User: The target is a phosphate ABC transporter substrate-binding protein from a BD1-7 clade bacterium.

Target sequence: MKLSISKHWLLGLAMGMLTLPAYADIAVIKNPANTSQLNEKQVRSAYLGKLKSFNDGEEIRAYDLPSTSKDWNVFVDRVLRKTPSTLNAYWARMLFSSKGKPPRTMDTEEQILHEVANRKNAIGYVNSSMVDESVTVLFIIKD

Starting minibinder: SSESREEFLKKMEEVFKEMFGDDYKEVFEEFAEAYKKKKYGRMKLAMAYLAKHGNPEAAELLMEAMKQ

Predicted structure:
């Protein structure tokens, strides 16, 4: 009787703990067929339009989130090492001079995941809780 | 006229200082060059970027100033 009651309590506790939401870590992702590795500095350069190709010569297609996204704010701060204001000044300057264009902005993280899963040369970033086997993680940004 | 363009650019420099603070000068210089060369396509792209990425008031001010 005592053993039976303890066992059900332990199973209930373990099940409850497994349902806790993940915190807002961000995964920087690439296509699984892409064998290239990019570190944080290379991803920063790619998103600022300074690094245009993987080592094999394929064009890097970087996908971005809207400035209203919490994950965009974390990525800009931690990876790009910029504020929203300085990033806006950077891209305004590039556009006025025709020296580059910002990454394409998708409306949702699901759209980024889809593009990266289906384009060998795509990179993106999503909440780490969304990652599945359709993409490969380059690195995690801990929030 | 060139006098009107110079007055416009002086006014726009003050707008860029307000929008970008310490980062304004390089952005304004590229704007001014695009304006002088009549590269209105580039200017529209930059204004659309600013409006989309959290500077809608700045983009509106630039568009209104361009109508002058």
């Amino acid at each position: 009787m005592k053993l039976s009651i303890s066992k059900h309590w332990l199973l209930g506790l373990a099940m409850g703990m497994l349902t806790l939401p993940a915190y807002a870590d961000i995964a920087v992702i690439k296509n699984p067929a892409n064998t290239s590795q990019l570190n944080e500095k290379q991803v920063r350069s790619a998103y600022l339009g300074k690094l245009k190709s993987f080592n094999d010569g394929e064009e890097i297609r970087a996908y971005d989130l809207p400035s209203t996204s919490k994950d965009w704010n974390v990525f800009v701060d931690r990876v790009l090492r910029k504020t929203p204001s300085t990033l806006n000044a950077y891209w305004a300057r590039m556009l006025f001079s025709s020296k580059g264009k910002p990454p394409r902005t998708m409306d949702t993280e699901e759209q980024i995941l889809h593009e990266v899963a289906n384009r060998k040369n795509a990179i993106g970033y999503v909440n780490s809780s969304m990652v599945d086997e359709s993409v490969t993680v380059l690195f995690i940004i801990k929030d | 006229s060139s006098e009107s363009r110079e007055e416009f650019l002086k006014k726009m420099e003050e707008v860029f200082k307000e929008m970008f603070g310490d980062d304004y000068k390089e952005v304004f210089e590229e704007f001014a060059e695009a304006y002088k060369k009549k590269k209105y396509g580039r200017m529209k792209l930059a204004m659309a970027y600013l409006a989309k990425h959290g500077n809608p008031e700045a983009a509106e001010l630039l568009m209104e100033a361009m109508k002058q």

All structures, and all verdicts on whether an edit helps binding, are computed rather than measured.

The first design edits the binder with Y49F/H53R. Y49 touches the target's N88, W91, L95 and P102, and both old residues hydrogen-bond to N88. Is my colleague right to expect weaker binding?

Model: No, it is predicted to bind more strongly and becomes the baseline. F49 keeps those neighbors without the hydrogen bond, so the hydroxyl seems dispensable. R53 packs against and hydrogen-bonds to N88, while the binder's D23 gains a hydrogen bond to the target's T86. Either edit could be responsible.

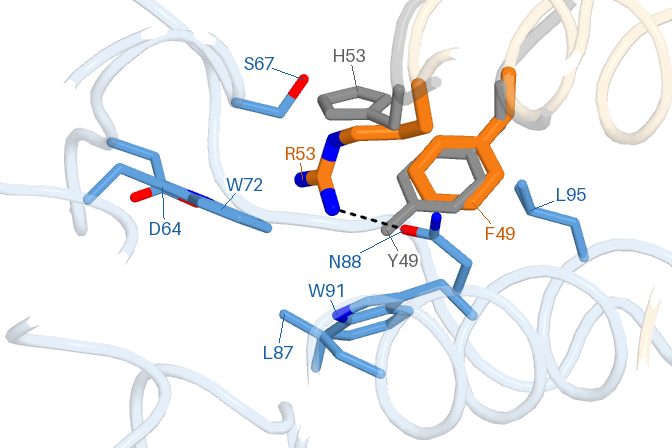
Y49F/H53R near the target's N88, W91 and L95, with old side chains gray, new ones orange and target residues blue. These views use one predicted model apiece and draw its polar contacts as dashes; some don't hold up in repeat predictions, and the text doesn't count them.

User: E30 rests on the target's R93 and S97, and R42 on its F96, S97 and S98. Is E30W/R42E predicted to strengthen or weaken binding?

Model: To weaken it greatly. W30 keeps the same partners, while E42 loses S97. Removing a negative charge beside R93 may also hurt.

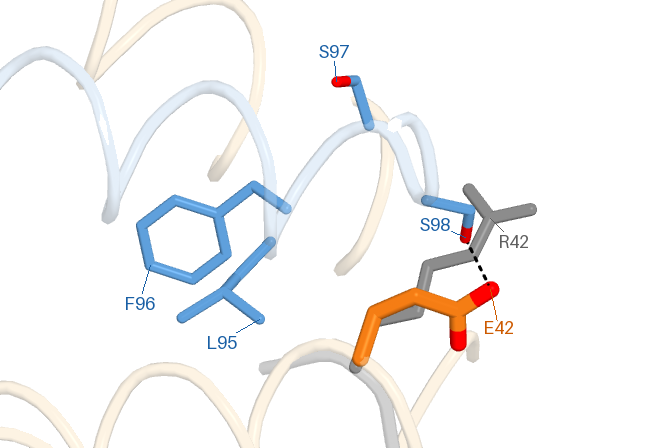
R42E beside the target's F96, S97 and S98.

User: V27 touches the target's A89, A92, R93 and F96, and A46 touches F96. What affinity change is expected for V27A/A46K?

Model: A large decrease, with no reliable complex predicted. Shrinking V27 probably removes nonpolar packing, while lysine brings bulk and charge to a hydrophobic patch.

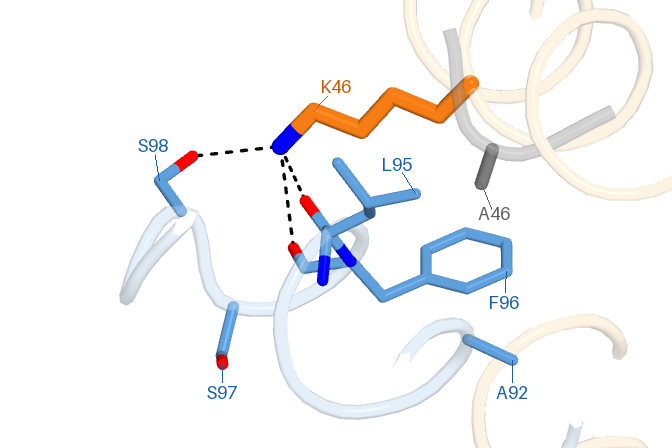
A46K near the target's L95 and F96.

User: R42 hydrogen-bonds to the target's S98, and A46 sits against its F96. Does R42F/A46W weaken predicted binding?

Model: Yes, severely, and no convincing binding mode emerges. Two new aromatic side chains may crowd the space around F96.

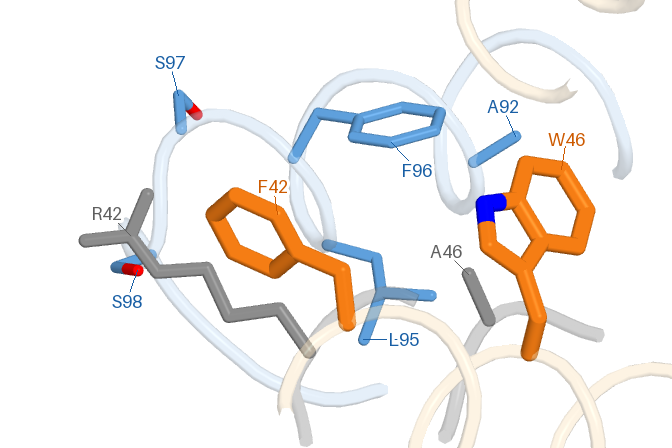
R42F/A46W near the target's L95, F96 and S98.

User: Neither Y24 nor N55 steadily touches the target. Briefly, how should Y24W/N55Y change binding?

Model: It boosts predicted binding and becomes the baseline. W24 makes no steady contact, but Y55 reaches from a binder loop to the target's N88, plausibly extending the interface. The binder's M47 also gains contact with the target's F96.

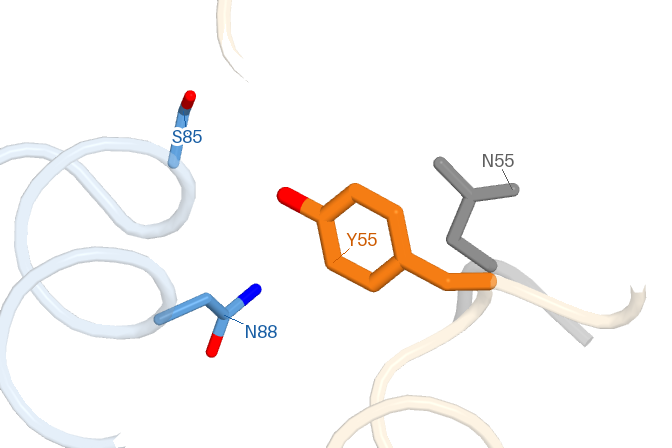
N55Y near the target's S85 and N88.

User: R5 has no steady target contact, and M47 lies against the target's F96. Any predicted penalty from R5P/M47A?

Model: None, and no bonus either, so the baseline stays. Neither new residue steadily touches the target. The binder's L62 now meets F96, perhaps compensating.

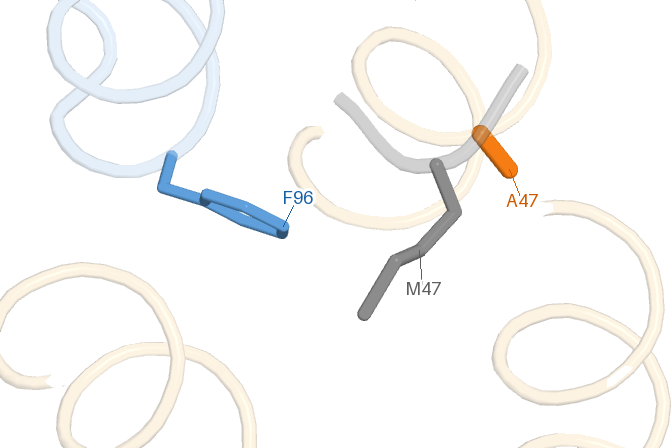
M47A near the target's F96.

User: F31 packs against the target's F96, which A34 only grazes. My colleague expects F31D/A34M to bind more poorly. Do you agree?

Model: Yes, predicted binding is far poorer, with no dependable pose. Aspartate likely suits the greasy surroundings of F96 badly, and methionine may add crowding.

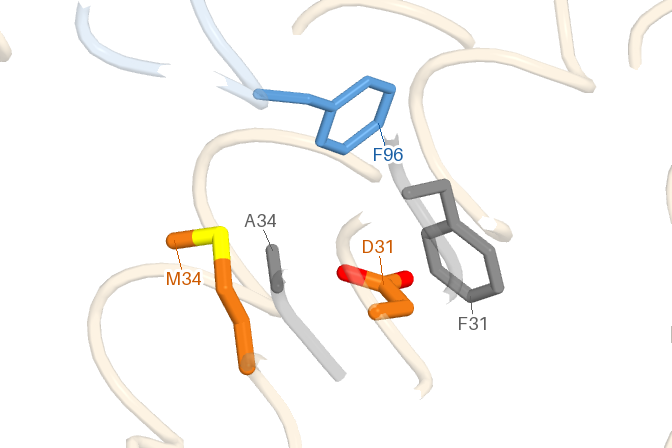
F31D/A34M laid onto the baseline's pose beside the target's F96.

User: A34 skims the target's F96, and F49 touches its N88, W91, L95 and P102. Is A34N/F49I predicted to strengthen or weaken binding?

Model: To weaken it sharply, leaving the pose uncertain. Branched isoleucine may not cover what a flat ring does, though a polar residue at 34 could also be responsible.

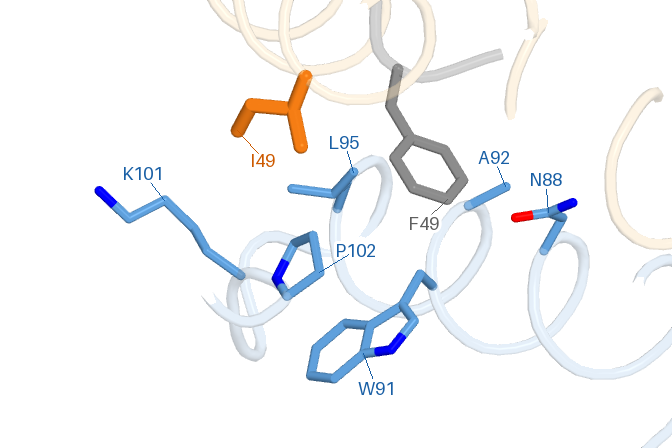
F49I near the target's N88, W91, L95 and P102.

User: S4 has no steady target contact, while Y55 leans on the target's N88. What affinity change is expected for S4E/Y55N?

Model: A decrease. Neither new residue holds a contact. Since position 4 is off the interface, losing the tyrosine is the likelier cause.

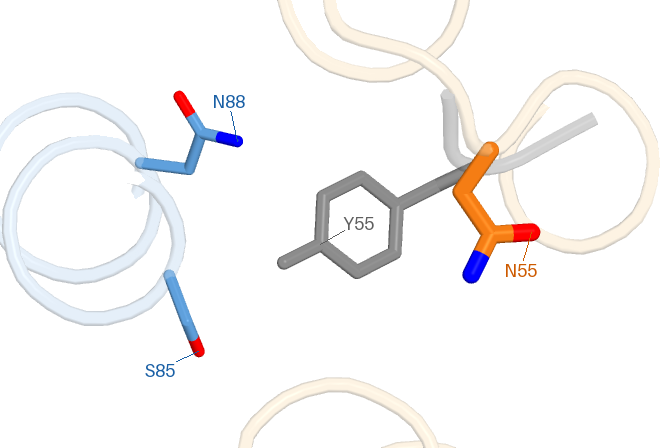
Y55N near the target's S85 and N88.

User: A46 touches the target's L95 and F96. R53 touches its S67 and hydrogen-bonds to N88. Does A46I/R53V weaken predicted binding?

Model: Yes, greatly. V53 still meets N88 but cannot hydrogen-bond through its side chain. I46 makes no steady contact, and the binder's M43 and M47 lose F96, suggesting that extra bulk pushes helix 3 away.

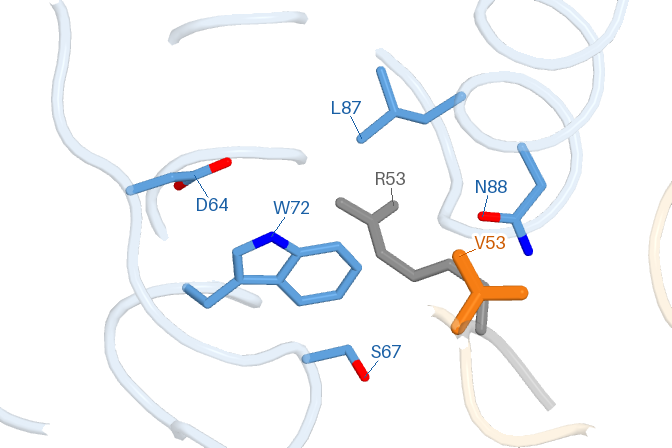
R53V near the target's S67 and N88.

User: E26 forms a salt bridge with the target's R93, and A46 meets its L95 and F96. How should E26K/A46V change binding?

Model: It erodes predicted binding. K26 puts a positive charge beside R93, likely replacing attraction with repulsion. V46 adds contact with the target's A92, but the binder's F16 loses F96.

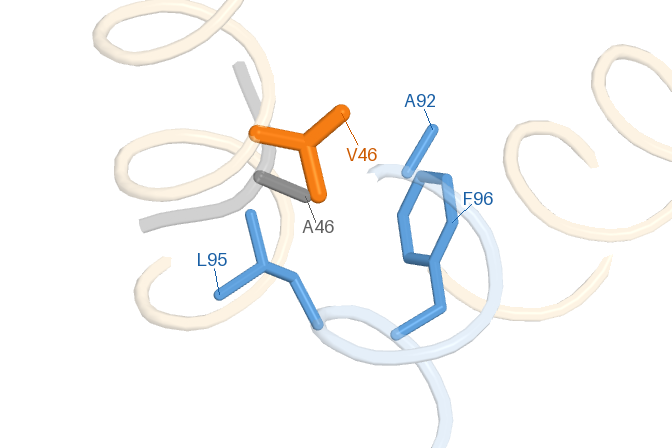
A46V near the target's A92, L95 and F96.

User: L50 rests on the target's A92, and Y55 on its N88. Any predicted penalty from L50I/Y55N?

Model: Yes, a penalty. I50 touches the target's F96 instead, and N55 lets go of N88. The earlier design with Y55N also declined, so isoleucine need not be to blame.

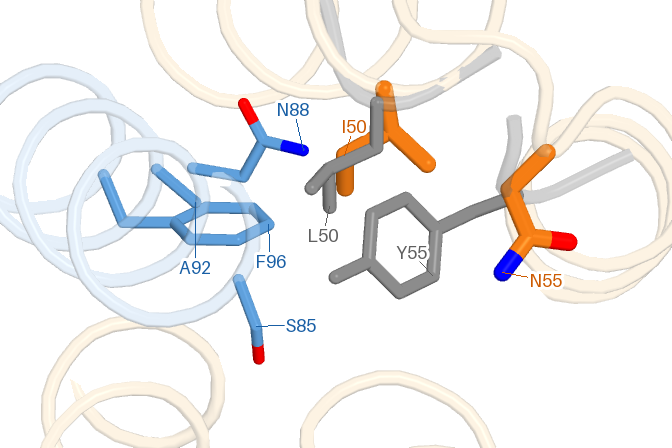
L50I/Y55N near the target's N88, A92 and F96.

User: E26 pairs with the target's R93, and A34 brushes its F96. Is my colleague right to expect poorer binding from E26D/A34Y?

Model: Yes, far poorer in the prediction. D26 keeps the charge but hardly reaches R93. Y34 meets F96 while the binder's V27 loses it, so the ring may disturb existing packing.

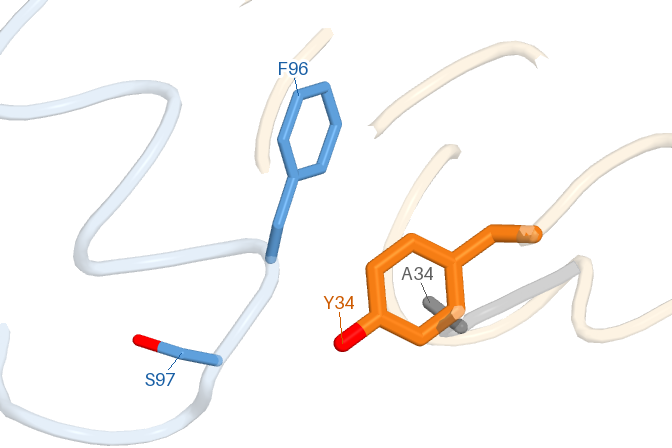
A34Y near the target's F96 and S97.

User: E26 bridges to the target's R93, and F31 contacts its F96. Is E26N/F31A predicted to strengthen or weaken binding?

Model: To weaken it. Both contacts persist, but neutral N26 cannot form a salt bridge and A31 offers less nonpolar surface. Either loss could matter.

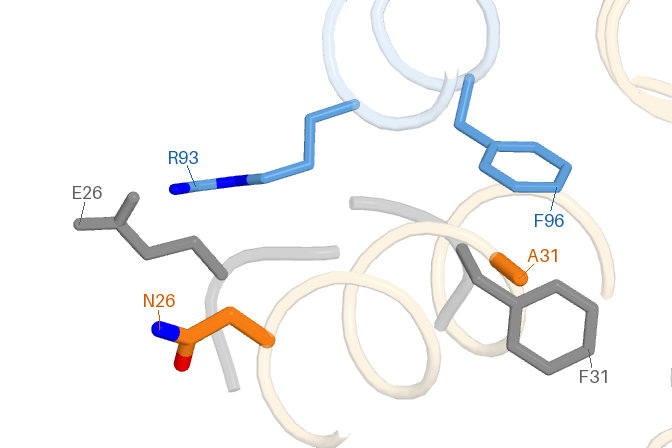
E26N/F31A near the target's R93 and F96.

User: F20 touches the target's A89, and E30 its R93 and S97. What affinity change is expected for F20P/E30Q?

Model: A decrease. P20 meets the target's S85 instead and may distort the end of helix 1. Q30 keeps its partners but lacks the charge that probably complements R93.

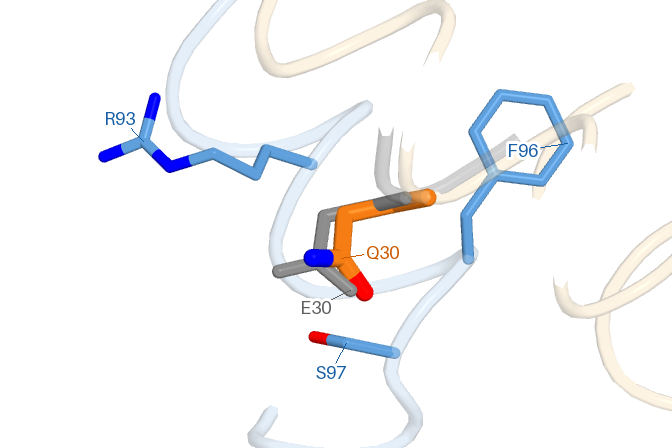
E30Q near the target's R93, F96 and S97.

User: F49 spans the target's N88, W91, L95 and P102, and Y55 also meets N88. Does F49N/Y55N weaken predicted binding?

Model: Yes, greatly. N49 keeps only L95 and P102, N55 scarcely reaches N88, and the binder's R53 loses its hydrogen bond there. The drop exceeds those of the other Y55N designs, suggesting that the ring at 49 matters.

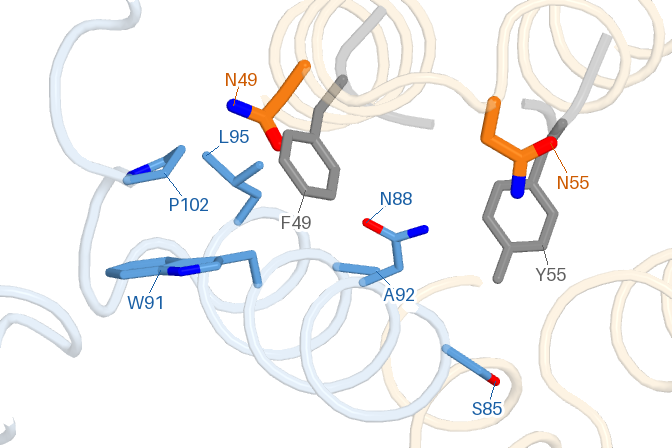
F49N/Y55N near the target's N88, W91, L95 and P102.

User: Which design is best overall, and what does this target want?

Model: The best carries Y24W/Y49F/H53R/N55Y, with a confidently modelled interface and far better predicted binding than the start.

Final sequence: SSESREEFLKKMEEVFKEMFGDDWKEVFEEFAEAYKKKKYGRMKLAMAFLAKRGYPEAAELLMEAMKQ

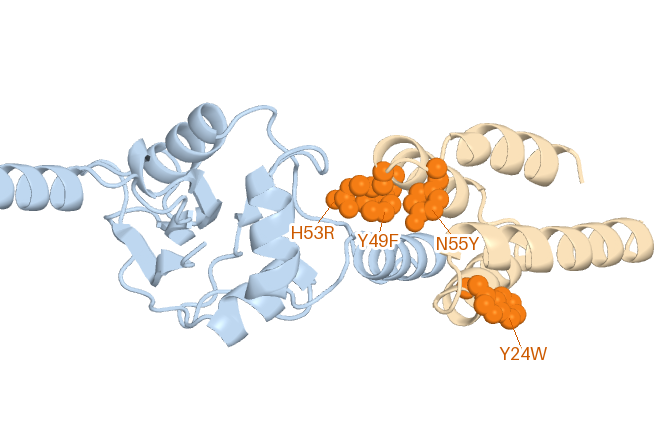
The final complex, target pale blue and binder pale orange, with side chains that differ from the start as orange spheres.

The predictions favor a nonpolar cradle for the target's F96, including the binder's F16, V27, F31, M43 and A46, with R42 alongside and M47 apparently dispensable. They favor the binder's F49 across the target's W91, L95 and P102, and its R53 and Y55 against the target's N88. Glutamates at binder positions 26 and 30 suit the target's R93, with 26 apparently needing both charge and reach.

They disfavor replacing the small alanines at binder positions 34 and 46, giving up the rings at 31, 49 or 55, and placing new charges in the cradle or a positive one beside R93. Because the edits came in pairs, these preferences for individual positions remain inferences.